# Reading mutations at the interface of a minibinder and a protease

The target was a hydrogenase maturation protease from Acidobacteriota. Its binding site spanned helices and adjoining loops, with aromatic, aliphatic and acidic side chains.

Target sequence: MHPRSRLPPPGPGRLAARVLCLGNELLADDALGAAVAAELERLGPEGVEVVFTPLTGFYLLEHLLDTPRLVVVDTIVSGAAPPGTIRTFREEDVQTPPGGSPHYVGLFEALAAARALGLAAPGEITLLAVEAADCSTVGGAMHPAVKAALPQVVRRVLNLLNGAGG

Starting minibinder, 86 residues: MEEFRPFFKVLKELFEMLDEVRDDPEIPERIINLIVRIIKNANQRRRESPGKGKPLTKEELKEFLSKYNSPYSDYIIERLRKNGII

A model of the two together, with the target as the first chain:
């Protein structure tokens, strides 16, 4: 099954940042990324492109290009924190991705490929990882704590975008 | 061809992805756009700074793409021709 990405129409090519929201709308808490993307699209921050995709691995390569800054929103099932807990990682903080998320395992491989090929990779990447209870149940509901975290995730994304804009 | 290792590795991955998603109404075109961009960028870099990493010549690109036996190979070749890359 190939869940559908939601992509903005092509823009003028002068972005301040891109927010890449990862997840699968059909898989319980993994729907968080789509919800974050929808809210950010509604808010419409200037100079910001919002992308939602359920794809992983080298499918992410196209979404790394043509932006100076990239904020990635993803869920993890680590068991290290209660569902709904938000953690922020910069690229230098993630040497080897922890288990519990299938989405960003290939992100850094795709980034390395973009850089090796001389493609227009971002200079700054931040990952917002949200602890989830269940990213596997087809048709499952989002855990109440994960659903309740949505406004805070959106606020954190907007703060990141404003803080880097200085 | 080891001197083009990242180039050929990434293209191989992208062609494998094309085969995986051949029935999708949108994803193949996006992957093809990326393949065309990668080849275009490699040729431009060769023209500007032909160091250790040598992009393929026009003839080598045609031969390389034919090896994949992909239903998209002819379409990709035509896209490269229309964009003046080959």

The binder's helix 1 lay across target F58, Y59, A116 and L117, while helix 2 ran from target Y59 past E62 and D66 to L119. No binding measurements enter this account; every structure and effect was predicted.

## 1. E13Y/R30E

With the starting design as the baseline, E13Y/R30E greatly lowered predicted affinity and was discarded. Binder E13 had rested against target F58, and R30 had formed a salt bridge with target E62. The variant could not be placed reliably. Repulsion between the two glutamates was a plausible cause, but either mutation could have contributed.

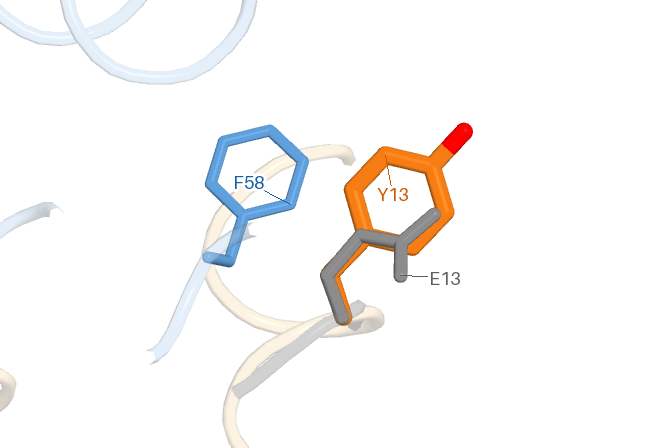
E13Y overlaid on the earlier pose beside target F58, with the old side chain gray, the new one orange and the target blue. Each close-up shows one of several predicted models, with close polar atoms joined by dashes; a bond that most other predictions lack is treated as absent in the text.

## 2. N41T

According to the prediction, the N41T variant bound better than the starting design, and it was carried forward. In helix 2, N41 had hydrogen-bonded to the backbone of target L117 and touched L119. Threonine instead nestled against target G118 and L119, while binder R45 gained a hydrogen bond to the backbone of target A116. The more compact side chain may have let this target loop fit more closely.

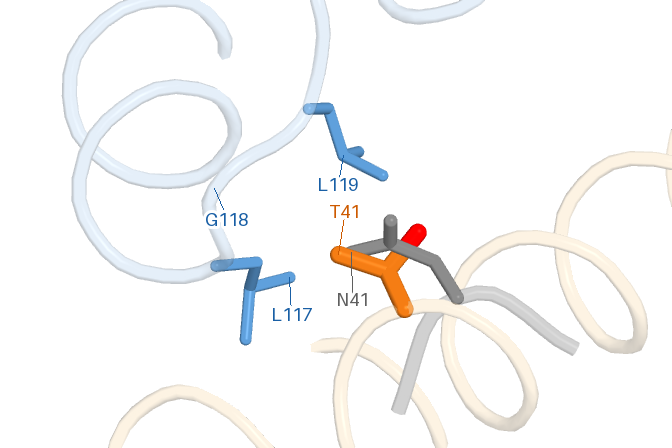
N41T beside target L117, G118 and L119.

## 3. E13V/R30V

The E13V/R30V mutations severely compromised predicted affinity and were dropped. No dependable binding mode emerged. Short, uncharged valine could not reproduce the salt bridge from binder R30 to target E62, and at position 13 it may have fallen short of target F58.

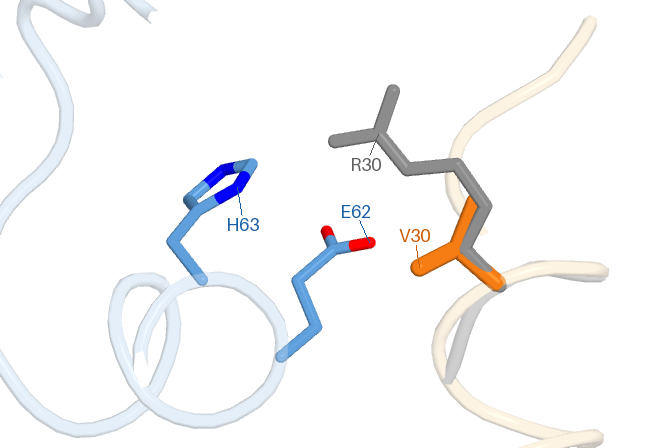
R30V overlaid on the earlier pose, with target E62 and H63.

## 4. M17N

Relative to the best design so far, M17N sharply lowered predicted affinity, and the variant was rejected. The helix 1 methionine had covered target F58 and Y59. Asparagine kept only Y59, adding a hydrogen bond involving the backbone, while binder E20 lost its own bond to that tyrosine. New contacts from binder L14 and I31 apparently did not replace the lost nonpolar cover.

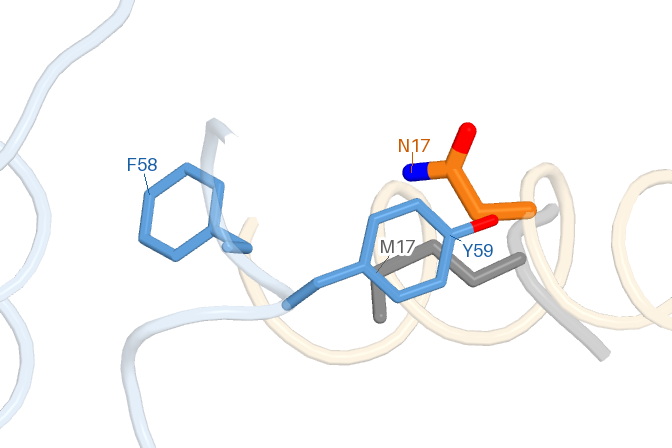
M17N beside target F58 and Y59.

## 5. P6I/M17N

The P6I/M17N variant was predicted to bind better than the best design so far, and both mutations were kept. In helix 1, P6 had touched only target A116, whereas isoleucine also reached A113 and L117. Binder K9 gained a salt bridge with target E109, and N17 again met target Y59.

Only P6I separated this variant from the previous one, so it accounted for the recovery, probably through broader hydrophobic contact or removal of a proline from the helix. Whether M17N helped in its company remained unknown.

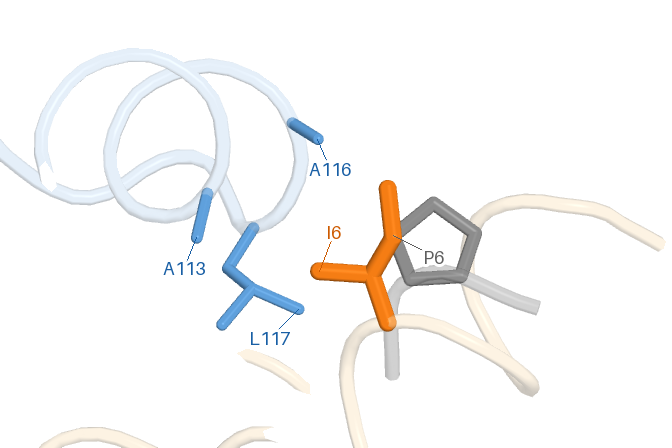
P6I beside target A113, A116 and L117.

## 6. I27M/L56P

The I27M/L56P mutations boosted predicted affinity and were carried forward. In helix 2, I27 had only grazed target L55 and Y59, while flexible methionine settled against Y59. Binder position 56, in a loop, made no lasting target contact before or after.

Helix 1 also changed partners. Binder K9, V10 and E13 gained contacts with target F58, L61 and G57 respectively, as some contacts with target A116 and L117 disappeared. Neither mutation could be credited alone.

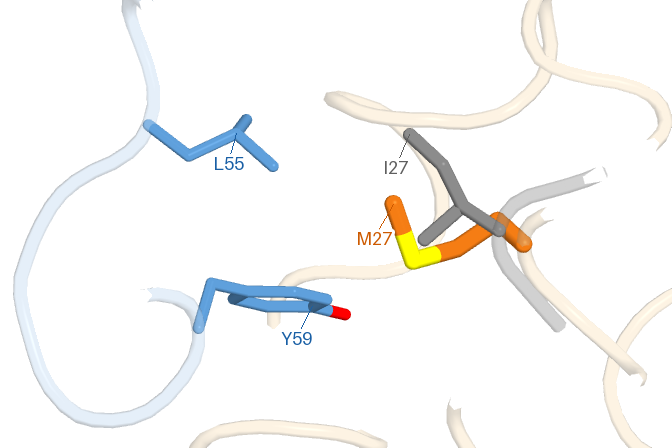
I27M beside target L55 and Y59.

## 7. R30S

Against the best design so far, R30S greatly lowered computed affinity and was discarded. The helix 2 arginine had lain against target L7 and paired with E62. Serine retained only a hydrogen bond to E62, and the newly gained contacts of binder K9, V10 and E13 were lost. This single mutation suggested that arginine's reach and charge mattered.

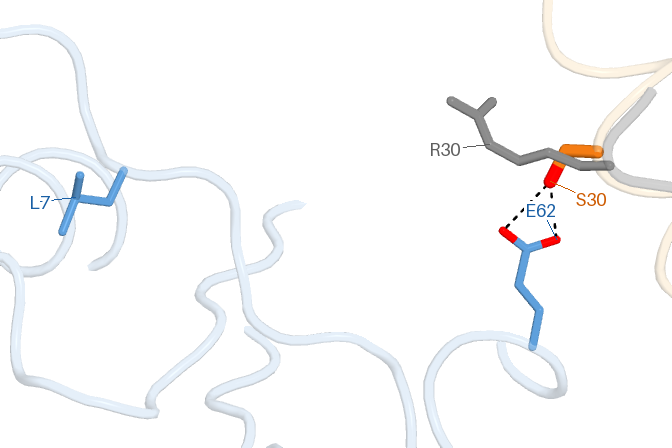
R30S beside target L7 and E62.

## 8. N43Q

In the prediction, the N43Q variant bound worse than the best design so far, so it was dropped. Neither amide engaged the target steadily from this helix 2 position. Helix 1 traded contacts with target G57, F58 and L61 for ones with A116 and L117, but no direct contact explained why.

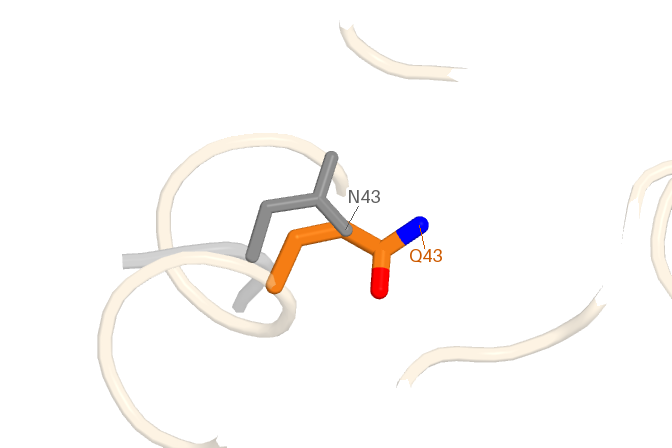
N43Q, with no target residue near enough to draw.

## 9. D24S/I38N

The D24S/I38N mutations severely compromised modelled affinity and were rejected. Binder loop residue D24 had only brushed target R4, whereas I38 in helix 2 had sat against target L117 and L119. The variant's placement was uncertain. A polar amide would likely suit those leucines poorly, though its effect was not isolated.

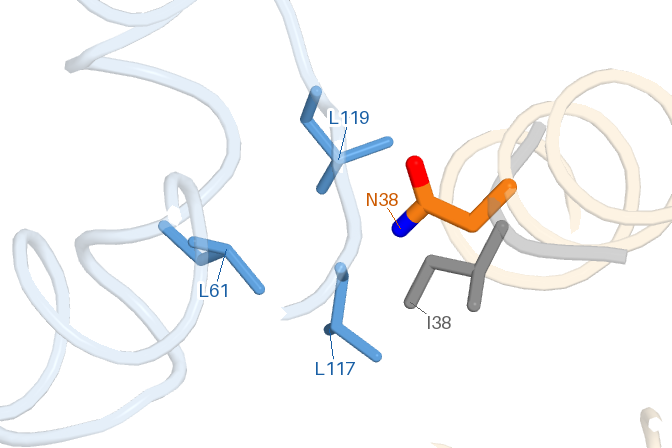
I38N overlaid on the earlier pose, with target L61, L117 and L119.

## 10. D23G/R45D

Compared with the best design so far, D23G/R45D sharply lowered predicted affinity and was not kept. Binder loop residue D23 had skimmed target M1, H2 and R4. In helix 2, R45 had hydrogen-bonded to the backbone of target A116 and L117 and touched G118. Neither replacement held a contact, and the binder shifted. Aspartate's inability to donate hydrogen bonds to backbone carbonyls offered one likely explanation.

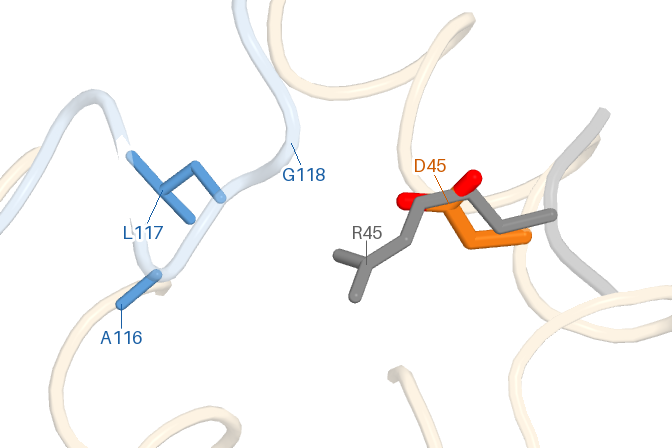
R45D with target A116, L117 and G118.

## 11. E20Q/R30Y

The E20Q/R30Y variant was predicted to bind far worse than the best design so far and was discarded. Position 20 in helix 1 lost a faint contact with target H2. Binder Y30 still touched target L7 and E62 but formed no salt bridge, suggesting that bulk could not replace charge, although E20Q may have contributed.

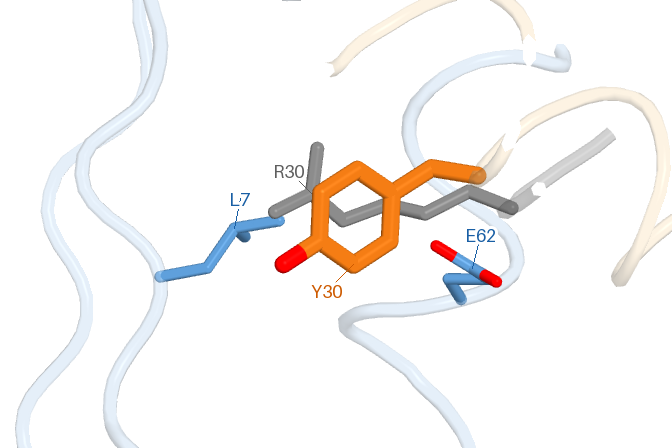
R30Y beside target L7 and E62.

## 12. F15L

The F15L mutation compromised predicted affinity and was dropped. Neither residue at this helix 1 position had a stable target contact, yet the helix exchanged partners as it had with N43Q. Phenylalanine may have supported the binder's own fold, something the interface contacts could not establish.

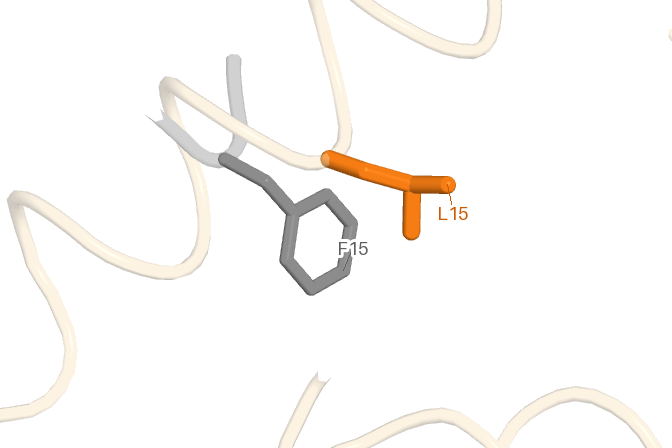
F15L, with no target residue within drawing distance.

## 13. F7Y/V10F

With the best design so far as the baseline, F7Y/V10F greatly lowered expected affinity and was rejected. In helix 1, F7 had lightly touched target L117, and V10 had fitted against target F58 and L61. No reliable complex emerged. Both mutations added bulk, so crowding was a reasonable guess.

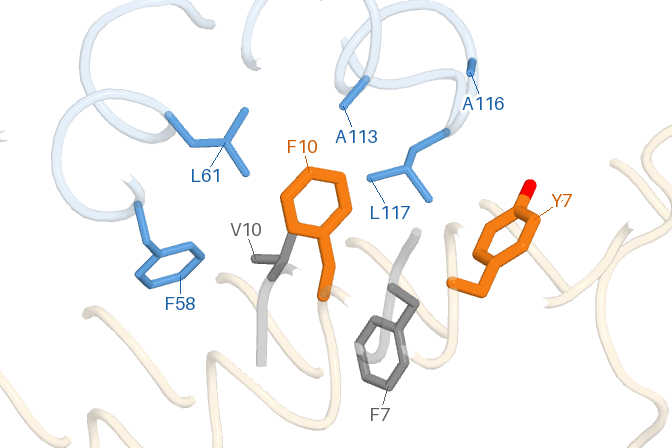
F7Y/V10F with target F58, L61, A113, A116 and L117.

## 14. M27F

According to the prediction, the M27F variant bound worse than the best design so far, so methionine stayed. Phenylalanine kept the contact with target Y59 and added L55, and binder L14 and L34 also gained contacts, but V10 lost target L61. The rigid ring may have disturbed the fit elsewhere despite touching more of the target.

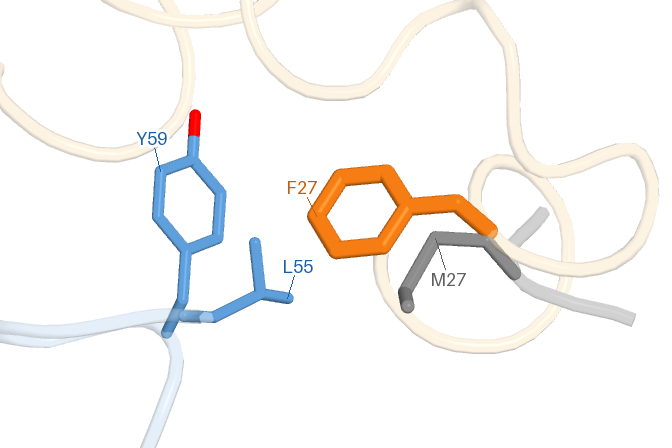
M27F beside target L55 and Y59.

## 15. R37E/I38G

The R37E/I38G mutations severely compromised predicted affinity and were discarded. In helix 2, R37 had leaned on target L65 and formed a salt bridge with D66, while I38 had met target L117 and L119. The variant had no trustworthy placement. Charge reversal, lost hydrophobic contact and glycine's tendency to loosen helices could all have contributed.

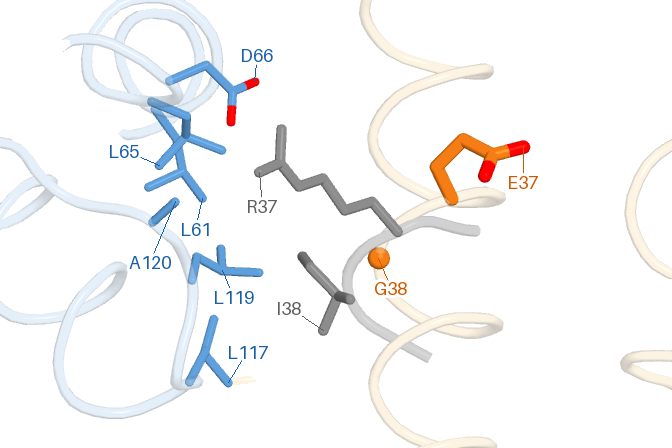
R37E/I38G overlaid on the earlier pose, with target L61, L65, D66, L117, L119 and A120.

## 16. K9S/R37T

Relative to the best design so far, K9S/R37T sharply lowered computed affinity and was not kept. Binder K9 and R37 had paired with target E109 and D66 while resting on target F58 and L65, respectively. The new binding mode was unresolved, but neither short, neutral replacement could form a salt bridge.

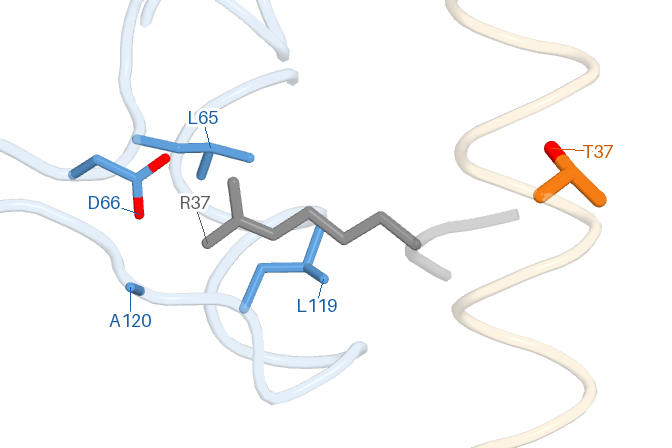
R37T overlaid on the earlier pose, with target L65, D66, L119 and A120.

## 17. R37Y

The R37Y variant was predicted to bind far worse than the best design so far and was rejected. It too could not be positioned with confidence. Tyrosine offered bulk for target L65 but no charge for D66. Every replacement tried here removed the positive charge, supporting the inference that the salt bridge mattered.

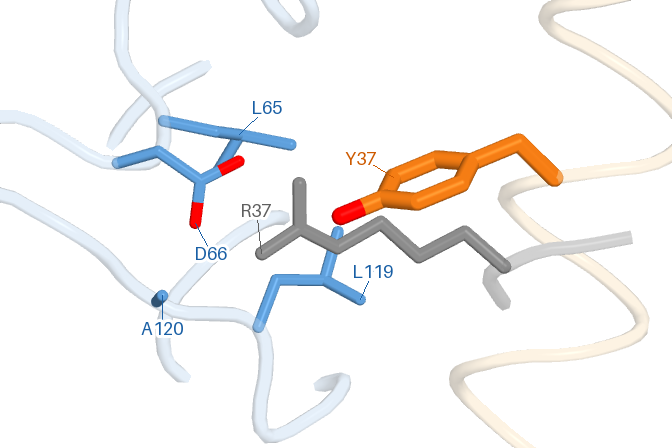
R37Y with target L65, D66, L119 and A120.

## What the predictions favored

The best design overall was variant 6, carrying P6I/M17N/I27M/N41T/L56P. It was predicted to bind far better than the start, and its interface was modelled with confidence.

Final sequence: MEEFRIFFKVLKELFENLDEVRDDPEMPERIINLIVRIIKTANQRRRESPGKGKPPTKEELKEFLSKYNSPYSDYIIERLRKNGII

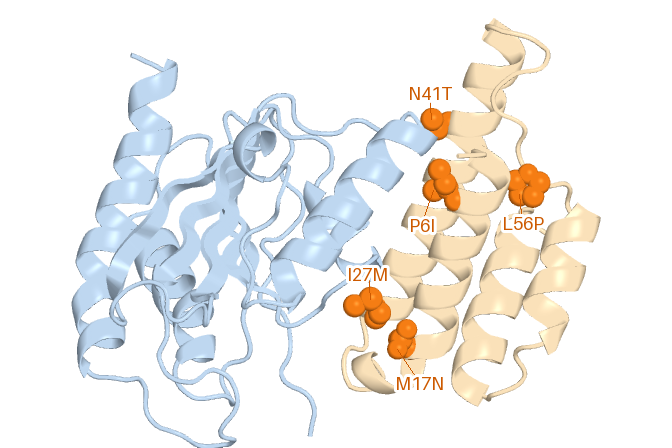
The final complex, with the target pale blue, the binder pale orange and side chains that differ from the start as orange spheres.

The predictions favored a hydrophobic center. Binder L14, V21, M27 and I31 surrounded target Y59, with methionine preferred over phenylalanine at 27. Binder V10 and L34 met target L61, while I6 and I38 covered the patch formed by target A113, L117 and L119. A compact T41 suited the target loop at G118 and L119.

Around that center, they favored long, positive side chains: binder R30 for target E62, R37 for target D66 and, on evidence from paired mutations only, K9 for target E109 and R45 for the backbone of target A116 and L117. Binder E13 added a hydrogen bond to the backbone of target F58.

The predictions argued against neutralizing or reversing those positive charges, and against asparagine at binder position 17 without I6. Paired mutations also cautioned against a polar or tiny residue at 38 and extra bulk at 7 and 10. Even binder F15 and N43, which made no steady contact with the target, were favored over their conservative replacements.